Client: The target is a DsrE family protein from Fusobacterium: MNKILNVLLHIDEEEKWAITCKNAGSLLKMAEIGNYTINIEIVANGQAVKSLAAGSINILKVKEALEELNQKGVYIYCCSNSLSALGIDPALVFSFVKAVPSGIFHIALRQKDGFSYIKP

The starting minibinder is: SQRIIDALVRAIKALADEIIRLLRFLVDNPGLSGRIRRRTQRRVARLQRREQRLIRELAAARRAAQ

In silico complex, binder last:
């Protein structure tokens, strides 16, 4: 019976996407080695949501990395309040990203549910 | 109308996918001749400008539908 590890990665700065994706990948590898069942959520708010939509400057790095992570079972959430504040049309957000009304509220609920919180 | 909005969203996403494909090509081929590299970079720039134009049109189409 595998041990369970629930992890939330919080990103609010666009420049942190590369290390956030690397951290998620490292967690997946270490969980496999250690026979953990791991549940990873990446939650983006603030300026970080800019990288999650068509038209983004970082589109190559972020979309490819996140799509691969999502295919491995990582959930990616973005804050709808942050999208609205930045004028980003939610229809242009990548299809594998789920919008939540408030990124901070989602983070608070997950911490209450026993998720380990990591801000890279 | 919604049909126009849906078409714009599809077109923007298709442009984004093509931009990614070309950027991936540049990253994967560091030995590319200067001529081919510059031509590919110019195509990326053209697609990015078209993508931004369609994003503005989408915003306008949504306002018109309100």
């Amino acid at each position: 019976m595998n041990k369970i590890l629930n992890v939330l990665l919080h990103i609010d700065e666009e420049e942190k996407w590369a290390i956030t994706c690397k951290n998620a990948g490292s967690l997946l590898k270490m969980a496999e080695i250690g026979n953990y069942t791991i549940n990873i959520e990446i939650v983006a708010n603030g300026q970080a949501v800019k990288s999650l939509a068509a038209g983004s400057i970082n589109i190559l790095k972020v979309k490819e990395a996140l799509e691969e992570l999502n295919q491995k079972g990582v959930y990616i959430y973005c804050c709808s309040n942050s999208l609205s504040a930045l004028g980003i049309d939610p229809a242009l957000v990548f299809s594998f990203v789920k919008a939540v009304p408030s990124g901070i509220f989602h983070i608070a609920l997950r911490q209450k549910d026993g998720f380990s919180y990591i801000k890279p | 109308s919604q049909r126009i909005i849906d078409a714009l969203v599809r077109a923007i996403k298709a442009l984004a996918d093509e931009i990614i494909r070309l950027l991936r090509f540049l990253v994967d081929n560091p030995g590319l001749s200067g001529r081919i590299r510059r031509r590919t970079q110019r195509r990326v720039a053209r697609l990015q400008r078209r993508e931004q134009r369609l994003i503005r049109e989408l915003a306008a189409a949504r306002r018109a539908a309100q």

Consultant: Every structure and binding outcome here comes from computation rather than experiment.

Client: Is the mutant with Lys13 to Arg, Ala16 to Ser and Leu58 to Phe a poorer binder than the starting design?

Consultant: Yes, much poorer, by prediction. Originally, Lys13 and Ala16 on the binder's first helix meet the target's Ala91 backbone and Ala54, respectively, while Leu58 on the second rests against target Asp89 and Leu92. The mutant has no reliable pose, so the cause is unclear.

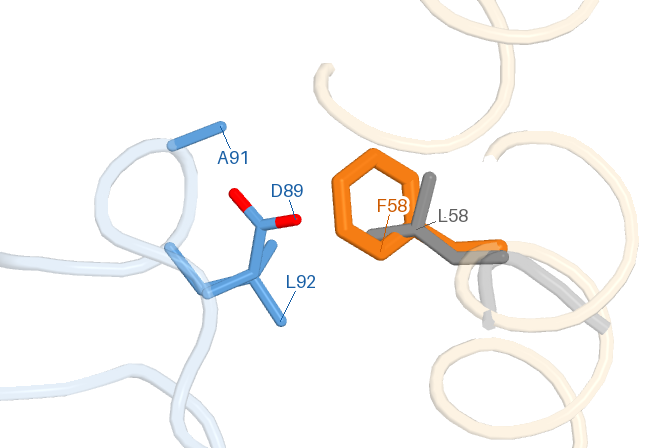
Leu58 to Phe near target Asp89, Ala91 and Leu92, with the old side chain gray, the new one orange and target residues blue. Throughout, dashed lines are the polar contacts of just the one model drawn; the text follows the consensus of the predictions, so the two can differ.

Client: Do Asp17 to Glu and Glu51 to Leu weaken the interaction?

Consultant: Yes, they are predicted to weaken it greatly. Glu17 keeps the salt bridge to target Lys63. Glu51, however, hydrogen-bonds to the backbone of target Gly55, which leucine's hydrocarbon side chain cannot do, and Leu51 only grazes that loop. This may explain the loss.

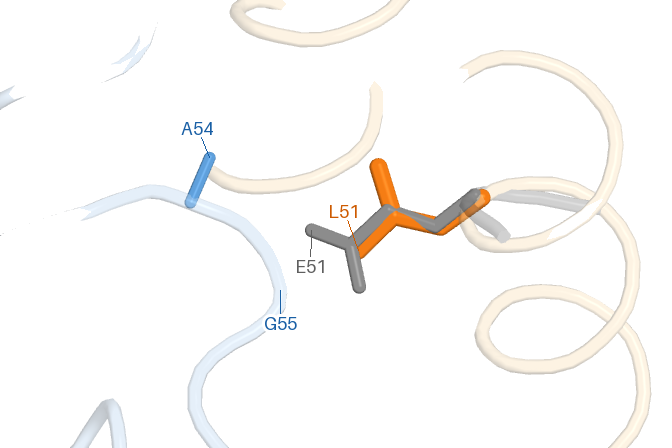
Glu51 to Leu beside target Ala54 and Gly55.

Client: Should Ile12 to Leu, Leu23 to Ala and Glu51 to Asp count as a gain of binding?

Consultant: No, a large loss is predicted, with no convincing placement. Ile12 originally contacts target Leu92, and Leu23 target Leu60. Alanine offers less hydrophobic surface, and aspartate may be too short to reach target Gly55, but these effects cannot be separated.

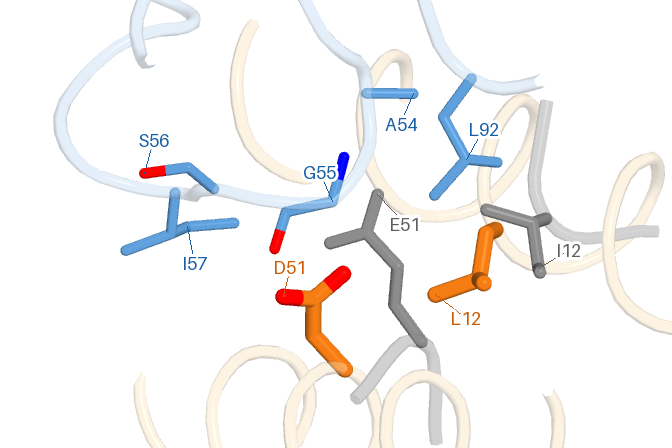
Glu51 to Asp and Ile12 to Leu, with target Ala54 through Ile57 and Leu92.

Client: Is the mutant with Val9 to Ile, Ala16 to Thr and Leu23 to Gln going to bind worse?

Consultant: No, it is predicted to bind better, and becomes the current lead. Ile9 keeps target Ala91 but leaves Leu92, Thr16 meets target Ile59 instead of Ala54, and Gln23 still lies against target Leu60. Binder Lys13 loses its hydrogen bond and Asp17 its salt bridge, so the contacts do not readily explain the gain.

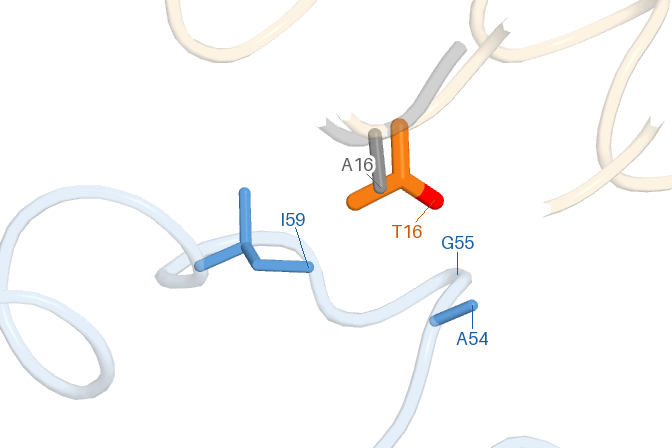
Ala16 to Thr among target Ala54, Gly55 and Ile59.

Client: Is binding lower or higher after Ile19 to Val and Gln52 to Tyr?

Consultant: Much lower, the predictions say. Ile19 only brushes target Ile59, and the shorter valine makes no lasting contact. Tyr52 gives up glutamine's hydrogen bond to the target's Gly55 backbone, perhaps fitting that loop poorly. New backbone bonds from binder Lys13 and Thr16 apparently do not compensate.

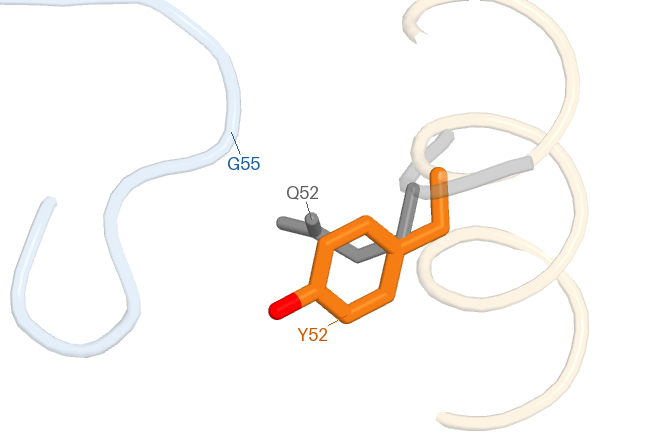
Gln52 to Tyr near target Gly55.

Client: We are deciding what to keep, so should Lys13 to Glu with Leu58 to Ser bind worse than the current lead?

Consultant: Yes, far worse in the model. Lys13 has only a faint contact with target Ala91, and Glu13 has no steady one. Small, polar Ser58 leaves target Leu92 and hardly reaches Asp89, so lost hydrophobic packing is a plausible cause.

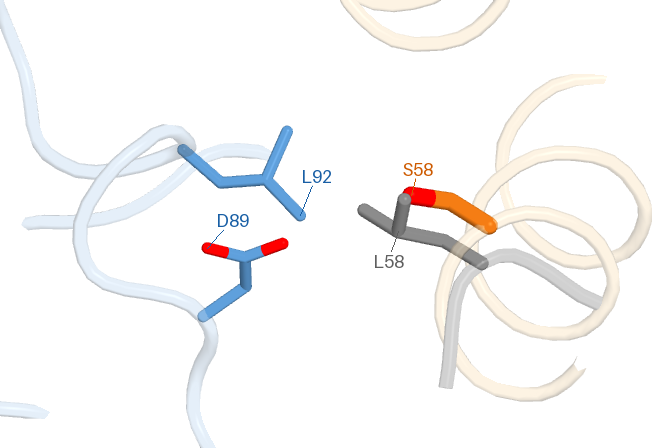
Leu58 to Ser opposite target Asp89 and Leu92.

Client: Is the mutant with Thr16 to Ser and Val44 to Ile a poorer binder?

Consultant: No, it is predicted to be a better one, and both mutations enter the current lead. Ser16 sits lightly by target Ala54 and Ile59, while position 44, on the second helix, has no stable target contact either way. Binder Lys13 and Asp17 regain their bonds to target Ala91 and Lys63. Removing threonine's methyl may let the helix settle, though Ile44 could help indirectly.

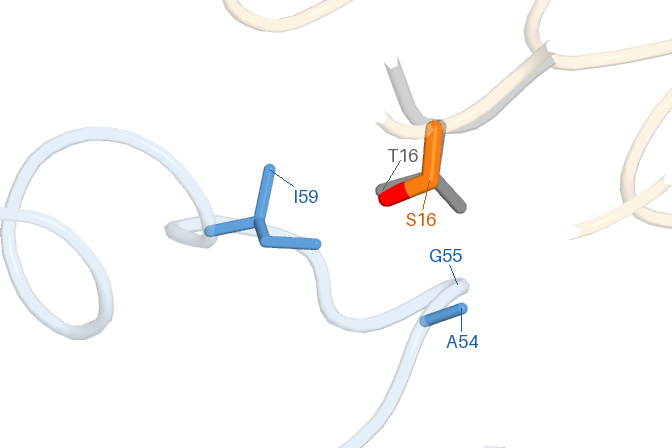
Thr16 to Ser beside target Ala54, Gly55 and Ile59.

Client: Do Ile12 to Leu and Glu51 to Pro weaken the interaction?

Consultant: Yes, the modelled interaction is much weaker. Leu12 still meets target Leu92. Pro51 touches target Gly55 without the hydrogen bond, and proline tends to distort helices. That may be why binder Gln52 also loses its bond to Gly55 and binder Ile55 leaves Leu92.

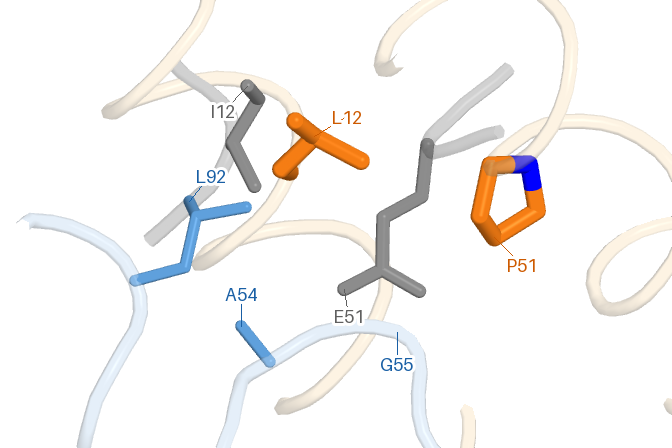
Ile12 to Leu and Glu51 to Pro, with target Ala54, Gly55 and Leu92.

Client: Would you call Ile55 to Leu with Arg62 to Lys a gain-of-binding mutant?

Consultant: No, its predicted binding falls sharply. Binder Leu55 only skims target Leu92, where isoleucine packs. Lys62 retains the salt bridge to target Asp89 but not arginine's packing, and binder Leu58 loses both target residues. Even conservative changes seem able to loosen the second helix's fit.

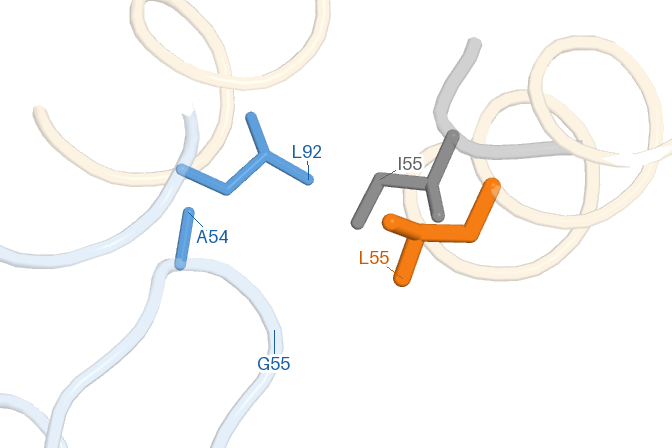
Ile55 to Leu near target Ala54, Gly55 and Leu92.

Client: Will Asp17 to Trp with Leu58 to Thr bind worse?

Consultant: Yes, it is expected to bind far worse. Uncharged Trp17 forfeits the salt bridge to target Lys63 and finds no steady replacement. Thr58, like serine earlier, leaves target Leu92 and scarcely meets Asp89. Either loss could matter.

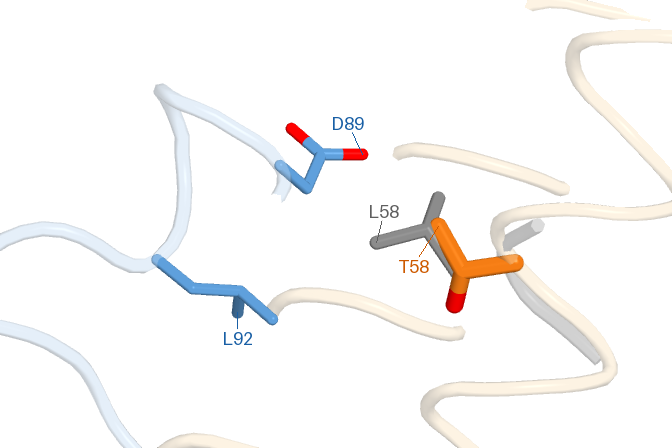
Leu58 to Thr facing target Asp89 and Leu92.

Client: Does binding go down or up after Ile20 to Val and Arg62 to Asn?

Consultant: Far down, as computed. Val20 keeps target Ile59 and trades Lys63 for Leu60. Asn62 hydrogen-bonds to target Asp89, but the salt bridge and packing are gone. A short, neutral amide is probably a poorer partner for that carboxylate, though the smaller valine may contribute.

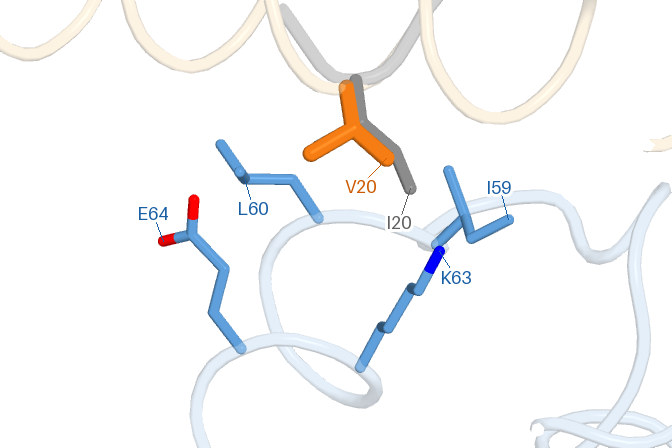
Ile20 to Val among target Ile59, Leu60, Lys63 and Glu64.

Client: Should Ile12 to Leu, Ser16 to Tyr and Leu58 to Met bind worse than the current lead?

Consultant: Yes, the prediction is much worse, without a dependable pose. Ile12 and Leu58 both contact target Leu92 in the current lead, so that patch is altered twice. Tyrosine may also be too large for serine's place by target Ala54 and Ile59.

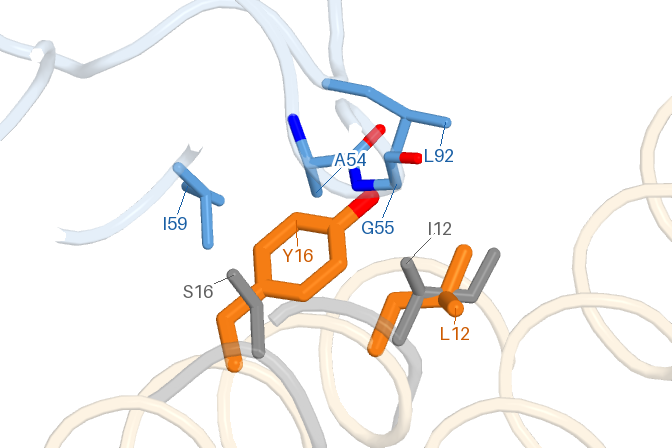
Ser16 to Tyr and Ile12 to Leu, laid onto the earlier pose, with target Ala54, Gly55, Ile59 and Leu92.

Client: Do Ile9 to Val and Arg24 to Ile make a poorer binder?

Consultant: No, a better one by prediction, and it is now the current lead. The restored Val9 reaches target Leu92 as well as Ala91. Ile24 gives up arginine's salt bridge with target Glu64 to lie against target Leu60 and Lys61, whose long hydrocarbon stem suits a nonpolar neighbor. Binder Ile20 shifts from target Ile59 and Lys63 toward Ile57. Better hydrophobic packing may explain the gain, but neither mutation is tested alone.

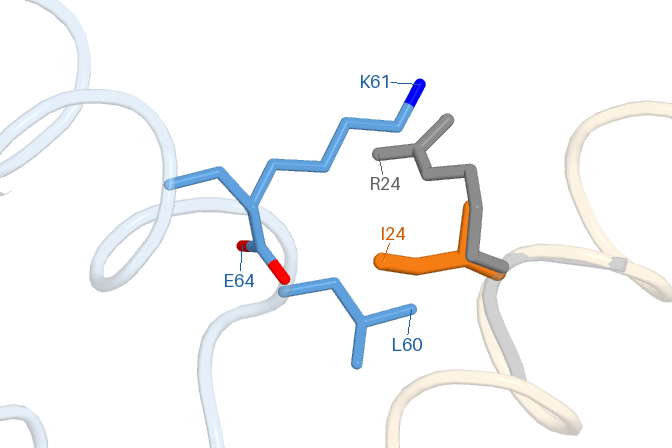
Arg24 to Ile near target Leu60, Lys61 and Glu64, with the old binder laid onto the new pose.

Client: Is the interaction weakened by Ile24 to Ser, Glu51 to His and Arg62 to Leu?

Consultant: Yes, severely in the predictions, which find no trustworthy arrangement. The mutations replace the side chains that cover target Leu60 and Lys61, bond to target Gly55 and pair with target Asp89. Disturbing three separate anchors may simply be too much.

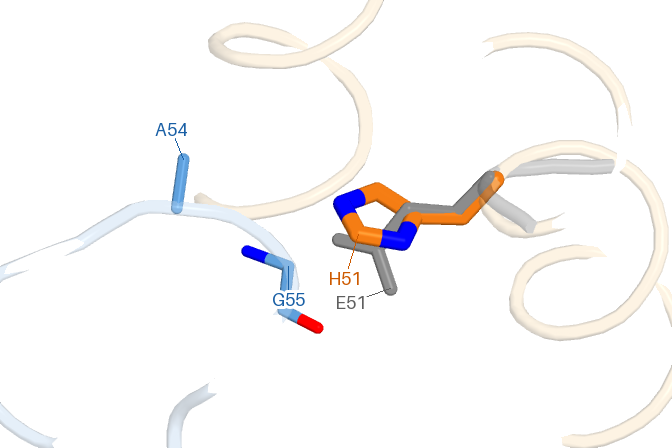
Glu51 to His, laid onto the earlier pose, beside target Ala54 and Gly55.

Client: Should Lys13 to Met with Ile24 to Glu be considered a gain?

Consultant: No, it is predicted to lose a great deal of binding. Met13 keeps the contact with target Leu92 but cannot make lysine's hydrogen bond to the Ala91 backbone. Glu24 still touches target Leu60, yet leaves Lys61 and brings negative charge near target Glu64, probably causing repulsion. Binder Asp28 also loses its salt bridge to Lys61.

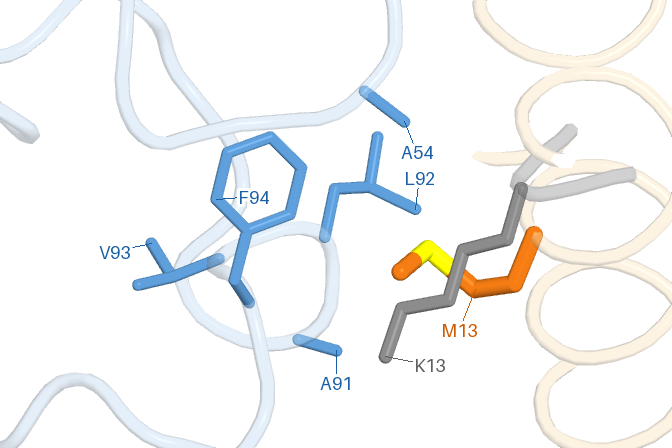
Lys13 to Met near target Ala54 and Ala91 through Phe94.

Client: Is Asp28 to Leu with Glu51 to Gln going to bind worse?

Consultant: Yes, far worse according to the model. Leu28 cannot form the salt bridge to target Lys61, and binder Ile24 loses that residue too. Gln51, though close to glutamate in shape, drops the hydrogen bond to target Gly55. Both sites may prefer a carboxylate.

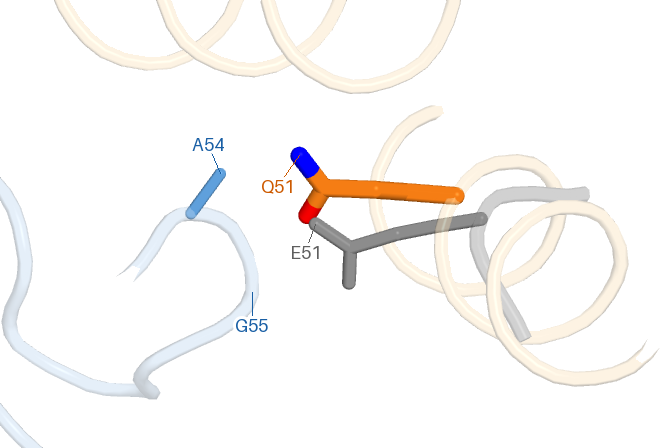
Glu51 to Gln beside target Ala54 and Gly55.

Client: Is binding lower or higher after Asp28 to Trp and Ile55 to Gln?

Consultant: Predicted binding is much lower, and the pose is uncertain. Tryptophan removes the charge that pairs with target Lys61, while glutamine replaces the nonpolar side chain now resting on target Gly55. Which matters more is unresolved.

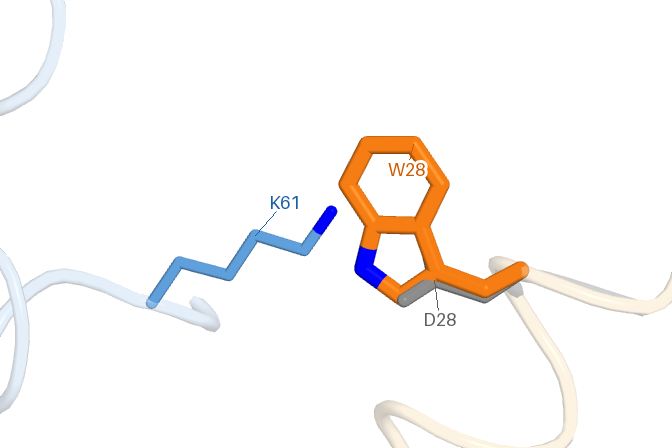
Asp28 to Trp, laid onto the earlier pose, near target Lys61.

Client: Should Lys13 to Tyr, Asp17 to Tyr and Asp28 to Glu bind worse than the current lead?

Consultant: Yes, it is expected to bind far worse, and it docks differently. Tyr13 bonds to the backbone of target Met30 and Gly34 and touches Ile33, Tyr17 meets Met30, and Glu28 meets target Ile19. The original bonds to target Ala91, Lys63 and Lys61 are gone, suggesting that they help set the binder's position.

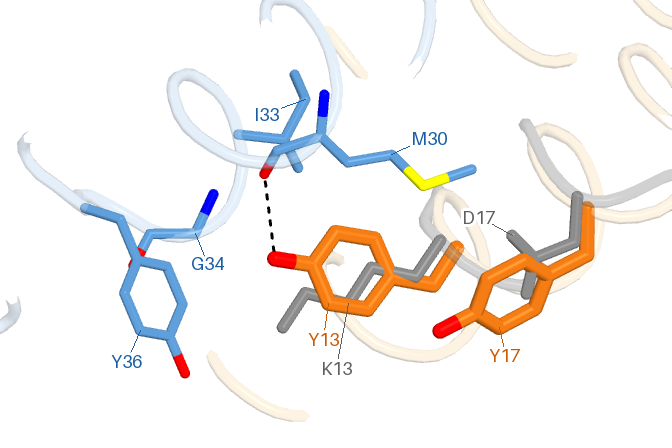
Lys13 to Tyr and Asp17 to Tyr near target Met30, Ile33, Gly34 and Tyr36, with the old binder laid onto the new pose.

Client: Which design comes out best overall?

Consultant: The current lead, which differs from the start by Ala16 to Ser, Leu23 to Gln, Arg24 to Ile and Val44 to Ile. It is predicted to bind far better than the start, with a confidently modelled interface.

Its sequence is: SQRIIDALVRAIKALSDEIIRLQIFLVDNPGLSGRIRRRTQRRIARLQRREQRLIRELAAARRAAQ

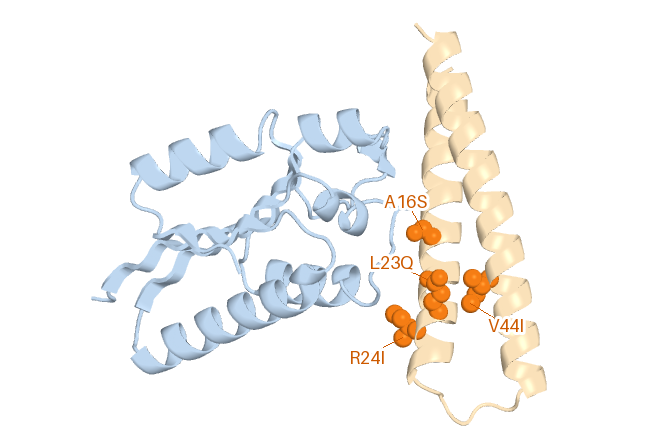
The whole final complex, with the target pale blue, the binder pale orange and side chains that differ from the start as orange spheres.

Client: What does this target want from a binder?

Consultant: The predictions favor nonpolar packing on two patches: binder Val9, Ile12 and Leu58 around target Leu92, and binder Ile20 and Ile24 around target Leu60, where binder Gln23 also fits. They favor a small residue at binder position 16, by target Ala54, and binder Ile55 against target Gly55.

Among polar contacts, they favor binder Asp17, Asp28 and Arg62 pairing with target Lys63, Lys61 and Asp89, respectively, and binder Lys13 and Glu51 bonding to the target backbone at Ala91 and Gly55.

They disfavor replacing those polar anchors, especially Glu51, along with bulk at binder position 16, negative charge at 24 and small polar residues at 58. Since every mutant combines mutations, each of these preferences remains an inference.